# Nanobody side chains against a Bacteroidota cyclase

The target is a cyclase from Bacteroidota, possibly one domain of it: MATIILSHDVKDFAAWKPHYDGDSPRREGAGFKQLAVGTDASNPNKVYMIWQGDPKVLEKMLQDPELGAKMKEAGVISKPEVIVINS

The starting nanobody, numbered sequentially like the target, is: EVQLQASGGGLVQPGGSLRLSCAASGISLGMYELSWYRQAPGKQREVVATIAWYDGPKYQDSVEGRFTISRDMAKNTVYLQMNSLKPEDTAVYFCNAEYVVLTYREYWGQGTQVTVSS

Predicted complex (target, then binder):
């Protein structure tokens, strides 16, 4: 179990958020707990998410062939970045 | 085992067209950044076209308007349509899949020869 920080840019946070919230059962079913979700205070289209869970499970989820299409549809416009905090 | 199988090269006259294909097995290309590179004899390998799921295709200036990169997720394949071919397009063409989220992974296909001569 680790704390995981994820970030990427979106076209519009308000349009993105319902897609993110709708995916909550999939994340929870994979054992992830959401600790936070929001935007950079000085950039309203830079999303940060903080999860607690297993990074190996996240790696498998990120290899889903449909995930890129779903993120594009939700308005993600940059390469996702992931930071894993152990301790 | 991960494999990228590039095909579709050949000999063509100036002004002709070719379509390169690169089919993947052992991975799904959906979250990968996909590129075609080329290497002419005695030259360094150079990127020709790139496509990412989060951004539209990008091209080297010398091929923009003539080449089109595309992907077909159902066939797990990336394509390079090459139109209006010129002798300077003669090279071995390679497909590349690069994944940089959480962990770094990179795969190369075997080259396919494209020869443009009159």
């Amino acid at each position: 179990m680790a704390t995981i920080i994820l970030s990427h840019d979106v076209k519009d946070f308000a349009a993105w958020k319902p897609h993110y919230d709708g995916d909550s059962p999939r994340r929870e079913g994979a054992g992830f707990k959401q600790l936070a979700v929001g935007t950079d205070a000085s950039n309203p289209n830079k999303v940060y998410m903080i999860w607690q869970g297993d990074p190996k499970v996240l790696e498998k989820m990120l290899q889903d062939p449909e995930l890129g299409a779903k993120m594009k549809e939700a308005g993600v416009i940059s390469k996702p970045e992931v930071i894993v905090i152990n301790s | 085992e991960v494999q990228l199988q590039a095909s579709g090269g050949g000999l063509v006259q100036p002004g002709g067209s070719l379509r390169l294909s690169c089919a993947a097995s052992g991975i799904s290309l959906g979250m990968y950044e996909l590129s075609w590179y080329r290497q002419a004899p005695g030259k360094q390998r150079e990127v020709v076209a790139t496509i990412a799921w989060y951004d539209g295709p990008k091209y080297q200036d010398s091929v923009e308007g003539r080449f089109t990169i595309s992907r077909d997720m159902a066939k797990n394949t990336v394509y390079l349509q090459m139109n209006s071919l010129k002798p300077e397009d003669t090279a071995v063409y390679f497909c590349n899949a690069e994944y940089v989220v959480l962990t770094y992974r990179e795969y190369w296909g075997q080259g396919t020869q494209v020869t443009v001569s009159s």

All structures and binding effects here are computed estimates that only experiments could confirm.

## Around target Glu59 and Lys79

The way I read the prediction, Thr103Lys in the nanobody's CDR3 is a non-event for binding. The threonine hydrogen-bonds to Glu59 on a target helix and rests against it; the lysine keeps that packing but forms a salt bridge instead. One polar interaction seems to be worth about as much as the other, and the starting design remains the incumbent, the best design so far.

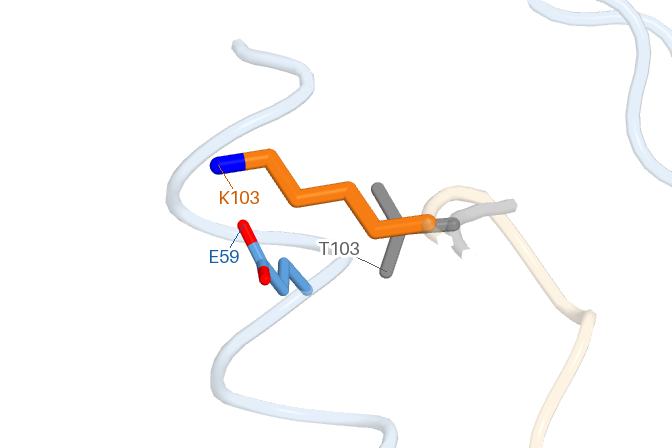
Thr103Lys beside target Glu59, with the old side chain in gray, the new one in orange and target residues in blue. Throughout, dashed lines are the polar contacts of just the one model drawn; the discussion ignores those that don't recur across predictions.

Given Tyr54Gln in CDR2, the variant is expected to fall far short of the incumbent. The tyrosine lies along the target loop residues Ile77, Ser78 and Lys79, whereas the glutamine variant has no reliable modelled position on the target. A flexible amide is probably a poor substitute for a broad, rigid ring here.

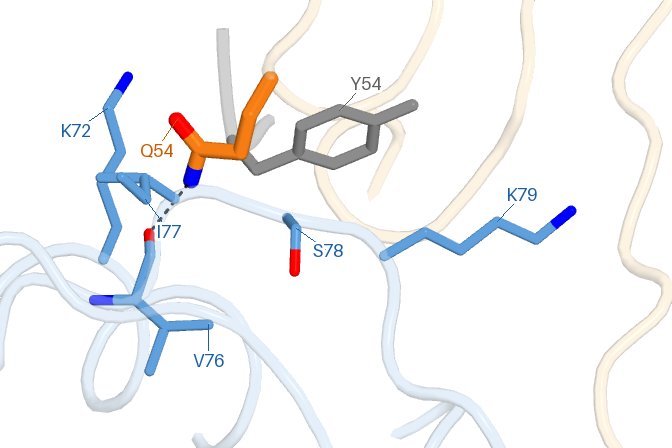
Tyr54Gln with target Lys72 and Val76 through Lys79.

With Glu33Arg in CDR1, the binder is predicted to underperform the incumbent by a wide margin. The glutamate forms a salt bridge with target Lys79, and with arginine the complex cannot be modelled with confidence. Reversing the charge plausibly turns attraction into repulsion, while also adding bulk.

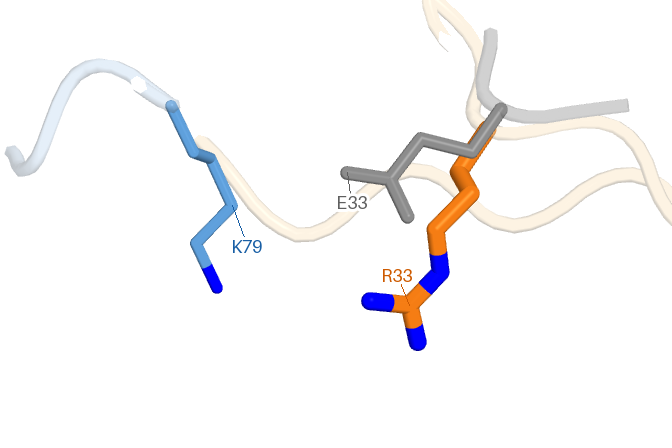
Glu33Arg with target Lys79.

Against the target, the Tyr54Leu/Thr103Lys variant performs far worse than the incumbent in the calculations. No trustworthy arrangement emerges to show what replaces the tyrosine's loop contacts or the threonine's hydrogen bond. Since Thr103Lys alone is neutral in this same background, Tyr54Leu is the likely cause, suggesting that a greasy side chain alone does not satisfy this loop.

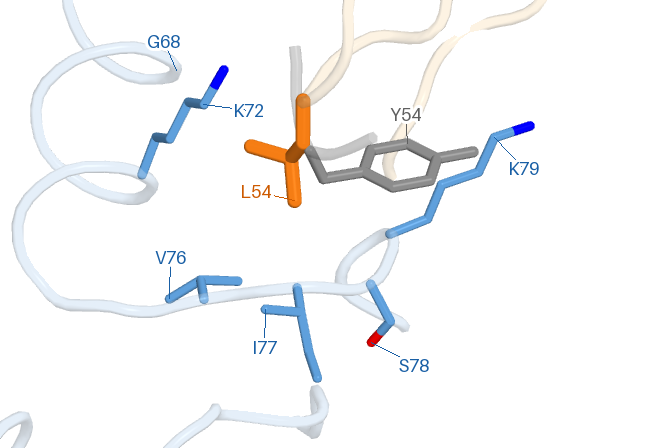
Tyr54Leu with target Gly68, Lys72 and Val76 through Lys79.

## CDR2 and CDR3 near target Leu62 and Pro80

For predicted binding, Val101Ile in CDR3 is beneficial. Both side chains sit against target Leu62, in a helix, and Pro80, in the loop. The partners are unchanged, so I infer that isoleucine's extra carbon fills this nonpolar space more snugly while preserving valine's branching next to the backbone. This variant becomes the incumbent.

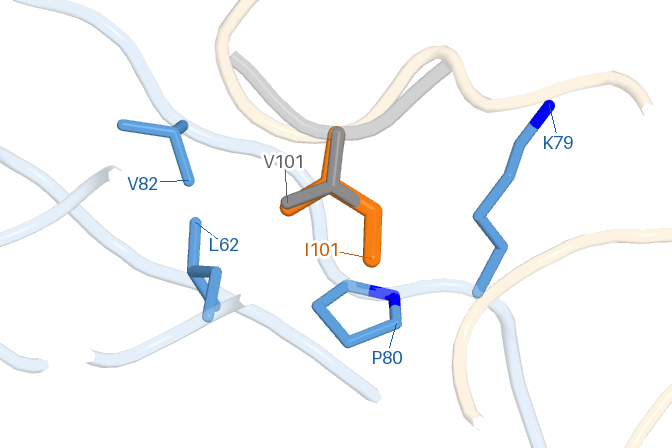
Val101Ile with target Leu62, Lys79, Pro80 and Val82.

The sequence containing Trp53Ala/Thr103Asn is modelled to bind more loosely than the incumbent. In CDR2, the tryptophan covers target Gly68, Met71, Val76 and Pro80; alanine reaches only Gly68. Binder Asn103 hydrogen-bonds to target Glu59, which the incumbent's threonine only grazes. Binder Met31 and Tyr54 pick up target Pro80, but Ser28 loses target Pro65 and Tyr54 loses target Ile77. The new contacts probably cannot repay the missing ring, although the two replacements are not separated.

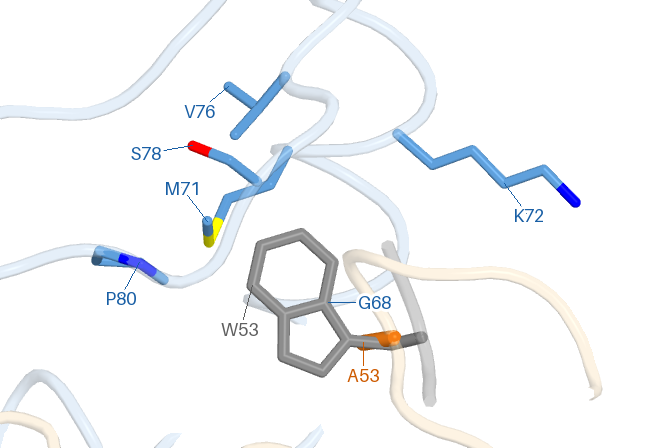
Trp53Ala with target Gly68, Met71, Lys72, Val76, Ser78 and Pro80.

As I see the prediction, Glu98Leu/Tyr99Leu in CDR3 is a gain for binding. Position 98 has no steady contact with the target before or after. Binder Tyr99 brushes target Glu59, Leu62 and Gln63, and the leucine brushes only Gln63, while binder Trp53 gains contact with target Lys72. These contacts do little to explain the result; an indirect effect on CDR3's shape is possible. Both leucines pass into the new incumbent, with neither credited alone.

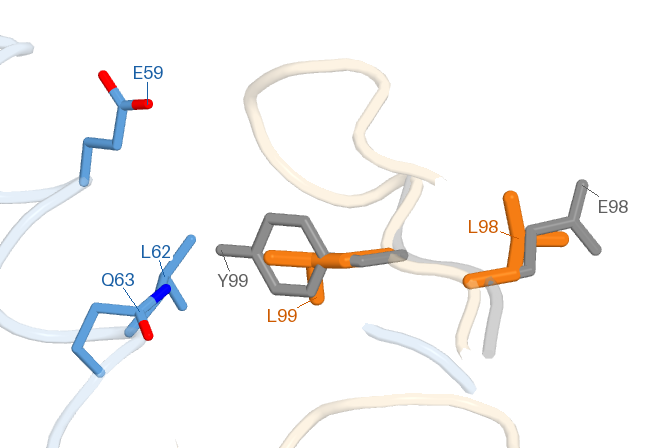
Glu98Leu/Tyr99Leu with target Glu59, Leu62 and Gln63.

With Trp53Phe/Ile101Val, the variant is expected to roughly equal the incumbent. Phenylalanine retains all of the tryptophan's target partners: Gly68, Met71, Lys72, Val76 and Pro80. Valine keeps target Leu62 and Pro80 but gives up Lys79, which isoleucine reaches in this background. A smaller aromatic ring thus appears workable at 53, though opposing effects could be cancelling. The incumbent keeps Trp53 and Ile101.

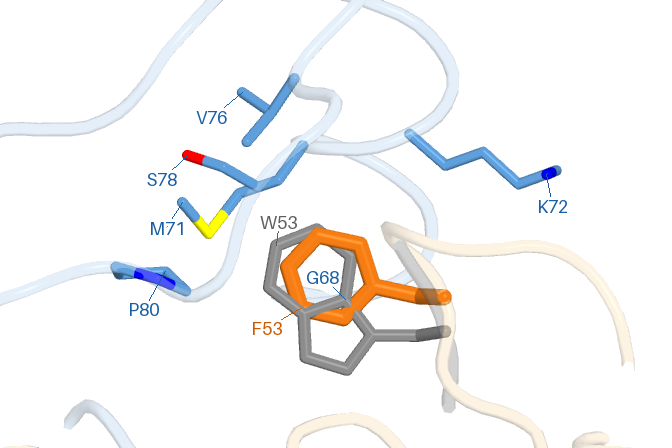
Trp53Phe with target Gly68, Met71, Lys72, Val76, Ser78 and Pro80.

Carrying Ser28Met/Trp53Leu, the binder is predicted to underperform the incumbent severely. The CDR1 serine rests on target Pro65 and the tryptophan bridges a target helix and loop, but the variant yields no dependable binding geometry. Leucine may lack the flat surface that position 53 needs, or methionine may be too large at 28. This pair cannot tell us which.

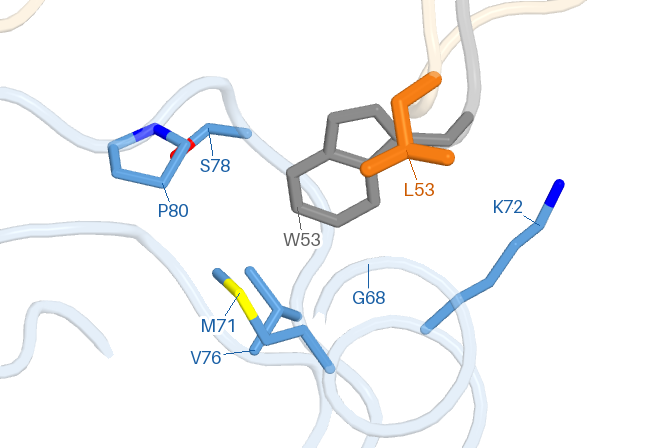
Trp53Leu with target Gly68, Met71, Lys72, Val76, Ser78 and Pro80.

## Along the loop from Ile77 to Lys79

In the calculations, the Val100Thr variant performs better against the target than the incumbent. This CDR3 valine only skims target Lys79. Threonine has nearly the same shape, but exchanges a methyl for a hydroxyl and hydrogen-bonds to the lysine. That bond probably accounts for the gain, which comes even as binder Trp53 loses contact with target Lys72. The replacement is carried forward into a new incumbent.

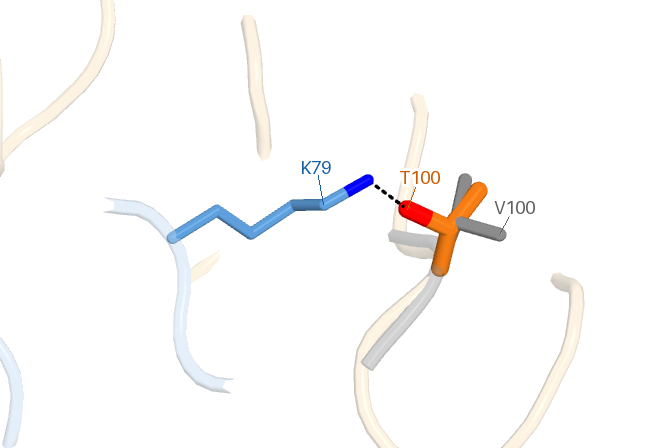
Val100Thr with target Lys79.

For modelled binding, Tyr54Phe/Thr103Lys is strongly detrimental. Phenylalanine still lies along target Ile77, Ser78 and Lys79, and lysine rests on target Glu59 as threonine does, with no salt bridge this time. Binder Ser28 trades its packing on target Pro65 for a hydrogen bond to the backbone of target Gln63. Such modest changes do not explain so large a loss. The earlier neutrality of Thr103Lys casts suspicion on removing the tyrosine's hydroxyl, but that comparison comes from a different background.

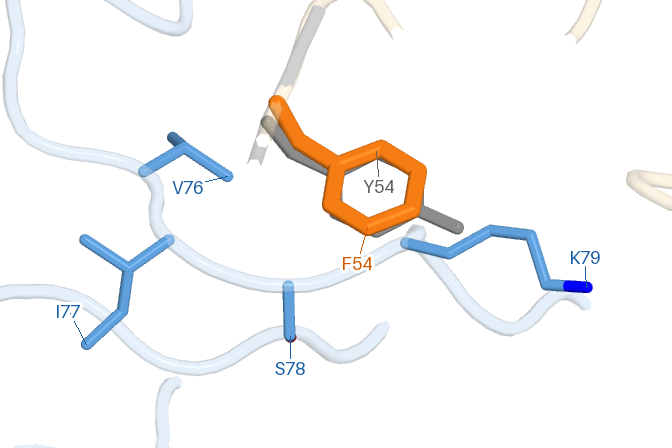
Tyr54Phe with target Val76, Ile77, Ser78 and Lys79.

The sequence containing Thr100Ile is predicted to bind more loosely than the incumbent. The hydrogen bond to target Lys79 disappears, and isoleucine, like the earlier valine, makes only glancing contact. All three side chains branch next to the backbone, so the comparison points to threonine's hydroxyl as the useful feature.

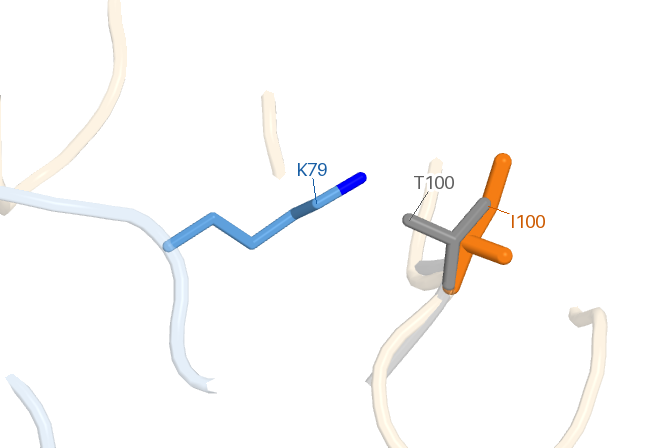
Thr100Ile with target Lys79.

## CDR1 and CDR3 against the target's helices

To my eye, the prediction makes Gly30Ser/Leu102Phe a loss for binding. The CDR1 glycine scarcely meets target Gly68, whereas serine hydrogen-bonds to the backbones of target Pro65 and Gly68 and rests on Pro65. In CDR3, phenylalanine keeps the leucine's target partners, Leu58, Glu59, Leu62 and Val82, and adds Pro55 and Val84. More contact need not mean a better fit: the ring may crowd this site, or CDR1 may need glycine's backbone freedom, but neither idea is tested alone.

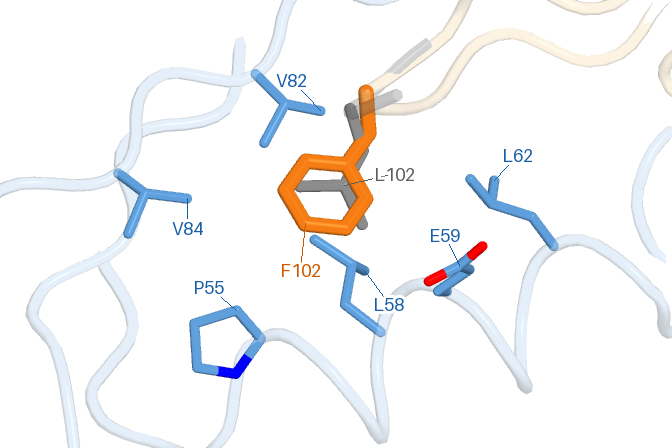
Leu102Phe with target Pro55, Leu58, Glu59, Leu62, Val82 and Val84.

Given Gly30Arg/Leu99Tyr, the variant is expected to fall well below the incumbent, a large loss. Arginine settles against target Pro65, and the restored tyrosine presses on target Gln63, where leucine lightly touches Leu62 and Gln63. Meanwhile, binder Met31 leaves target Leu62 and Leu67 for Gly68. Exchanging two hydrophobic partners for a glycine could be costly, though either replacement might cause the shift.

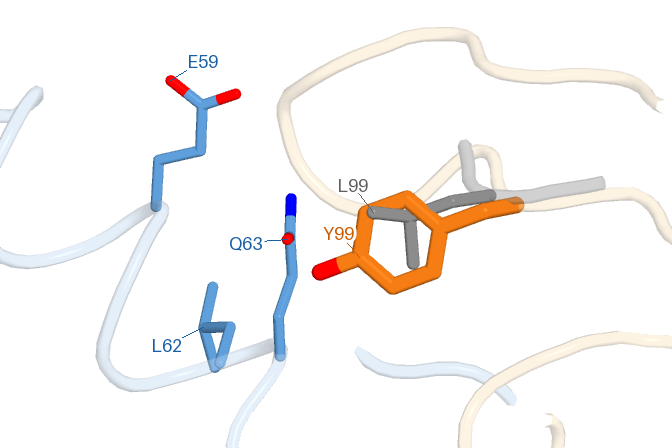
Leu99Tyr with target Glu59, Leu62 and Gln63.

With Tyr54Leu/Ile101Leu, the binder is computed to underperform the incumbent greatly. The tyrosine's contacts with the target loop and the isoleucine's with target Leu62, Lys79 and Pro80 give way to a complex too uncertain to interpret. This echoes the earlier Tyr54Leu variant, so it says little about leucine at 101.

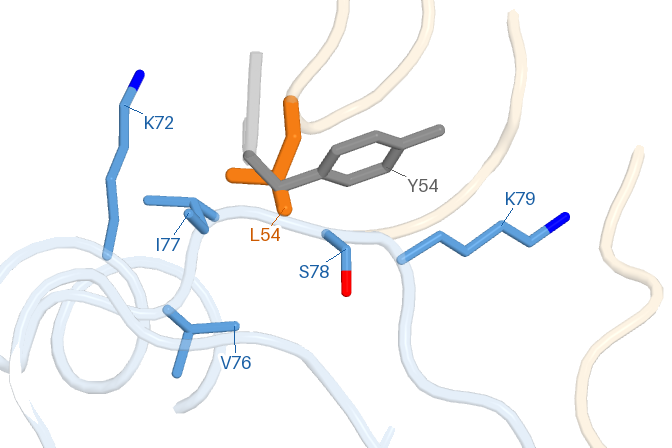
Tyr54Leu with target Lys72 and Val76 through Lys79.

Against the target, the Tyr32Thr/Ile101Leu variant is predicted to perform far worse than the incumbent. The CDR1 tyrosine just brushes target Gln63, and threonine makes no lasting contact. Leucine keeps the isoleucine's target partners, Leu62, Lys79 and Pro80. Binder Thr103 loses target Glu59, while binder Glu33 regains a salt bridge to target Lys79 that the incumbent lacks. The contacts leave the size of the loss unexplained; the tyrosine may support the nanobody's own loops, or leucine's different branching may fit poorly.

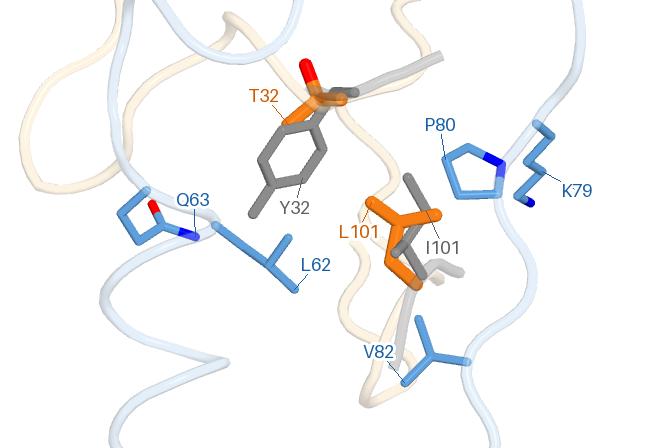
Tyr32Thr/Ile101Leu with target Leu62, Gln63, Lys79, Pro80 and Val82.

## What the cyclase wants from a binder

The best design overall carries Glu98Leu/Tyr99Leu/Val100Thr/Val101Ile, all in CDR3. It is predicted to bind far better than the starting nanobody, and its interface is modelled with confidence.

Its sequence is: EVQLQASGGGLVQPGGSLRLSCAASGISLGMYELSWYRQAPGKQREVVATIAWYDGPKYQDSVEGRFTISRDMAKNTVYLQMNSLKPEDTAVYFCNALLTILTYREYWGQGTQVTVSS

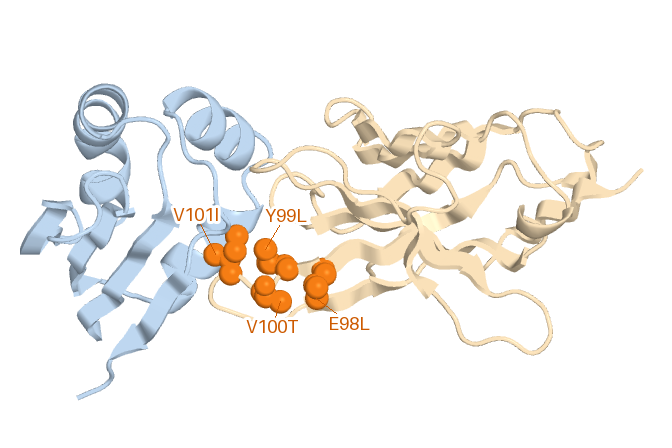
The whole final complex, with the target in pale blue, the binder in pale orange and side chains that differ from the start as orange spheres.

The predictions favor a mostly hydrophobic interface with a few well-placed polar groups. In CDR3, they favor isoleucine at 101 against target Leu62, Lys79 and Pro80, and threonine at 100 to hydrogen-bond with target Lys79. Binder Leu102 lies between the target's helix and strand, against Leu58, Glu59, Leu62 and Val82. Binder Arg105 forms a salt bridge with target Glu59, though it is never varied, and position 103 accepts threonine or, in the starting background, lysine. The leucines at 98 and 99 help as a pair despite minimal contact.

In CDR2, the models favor an aromatic ring at 53 over target Gly68, Met71, Val76 and Pro80, and tyrosine at 54 along target Ile77 to Lys79. In CDR1, Ser28 meets target Pro65 and Met31 meets target Leu62 and Leu67.

The predictions argue most clearly against replacing binder Tyr54, putting arginine at 33 near target Lys79, or returning 100 to a nonpolar side chain. On the weaker evidence of paired replacements, they also discourage nonaromatic residues at 53, methionine at 28, leucine at 101, phenylalanine at 102, and giving up the binder's Gly30 or Tyr32.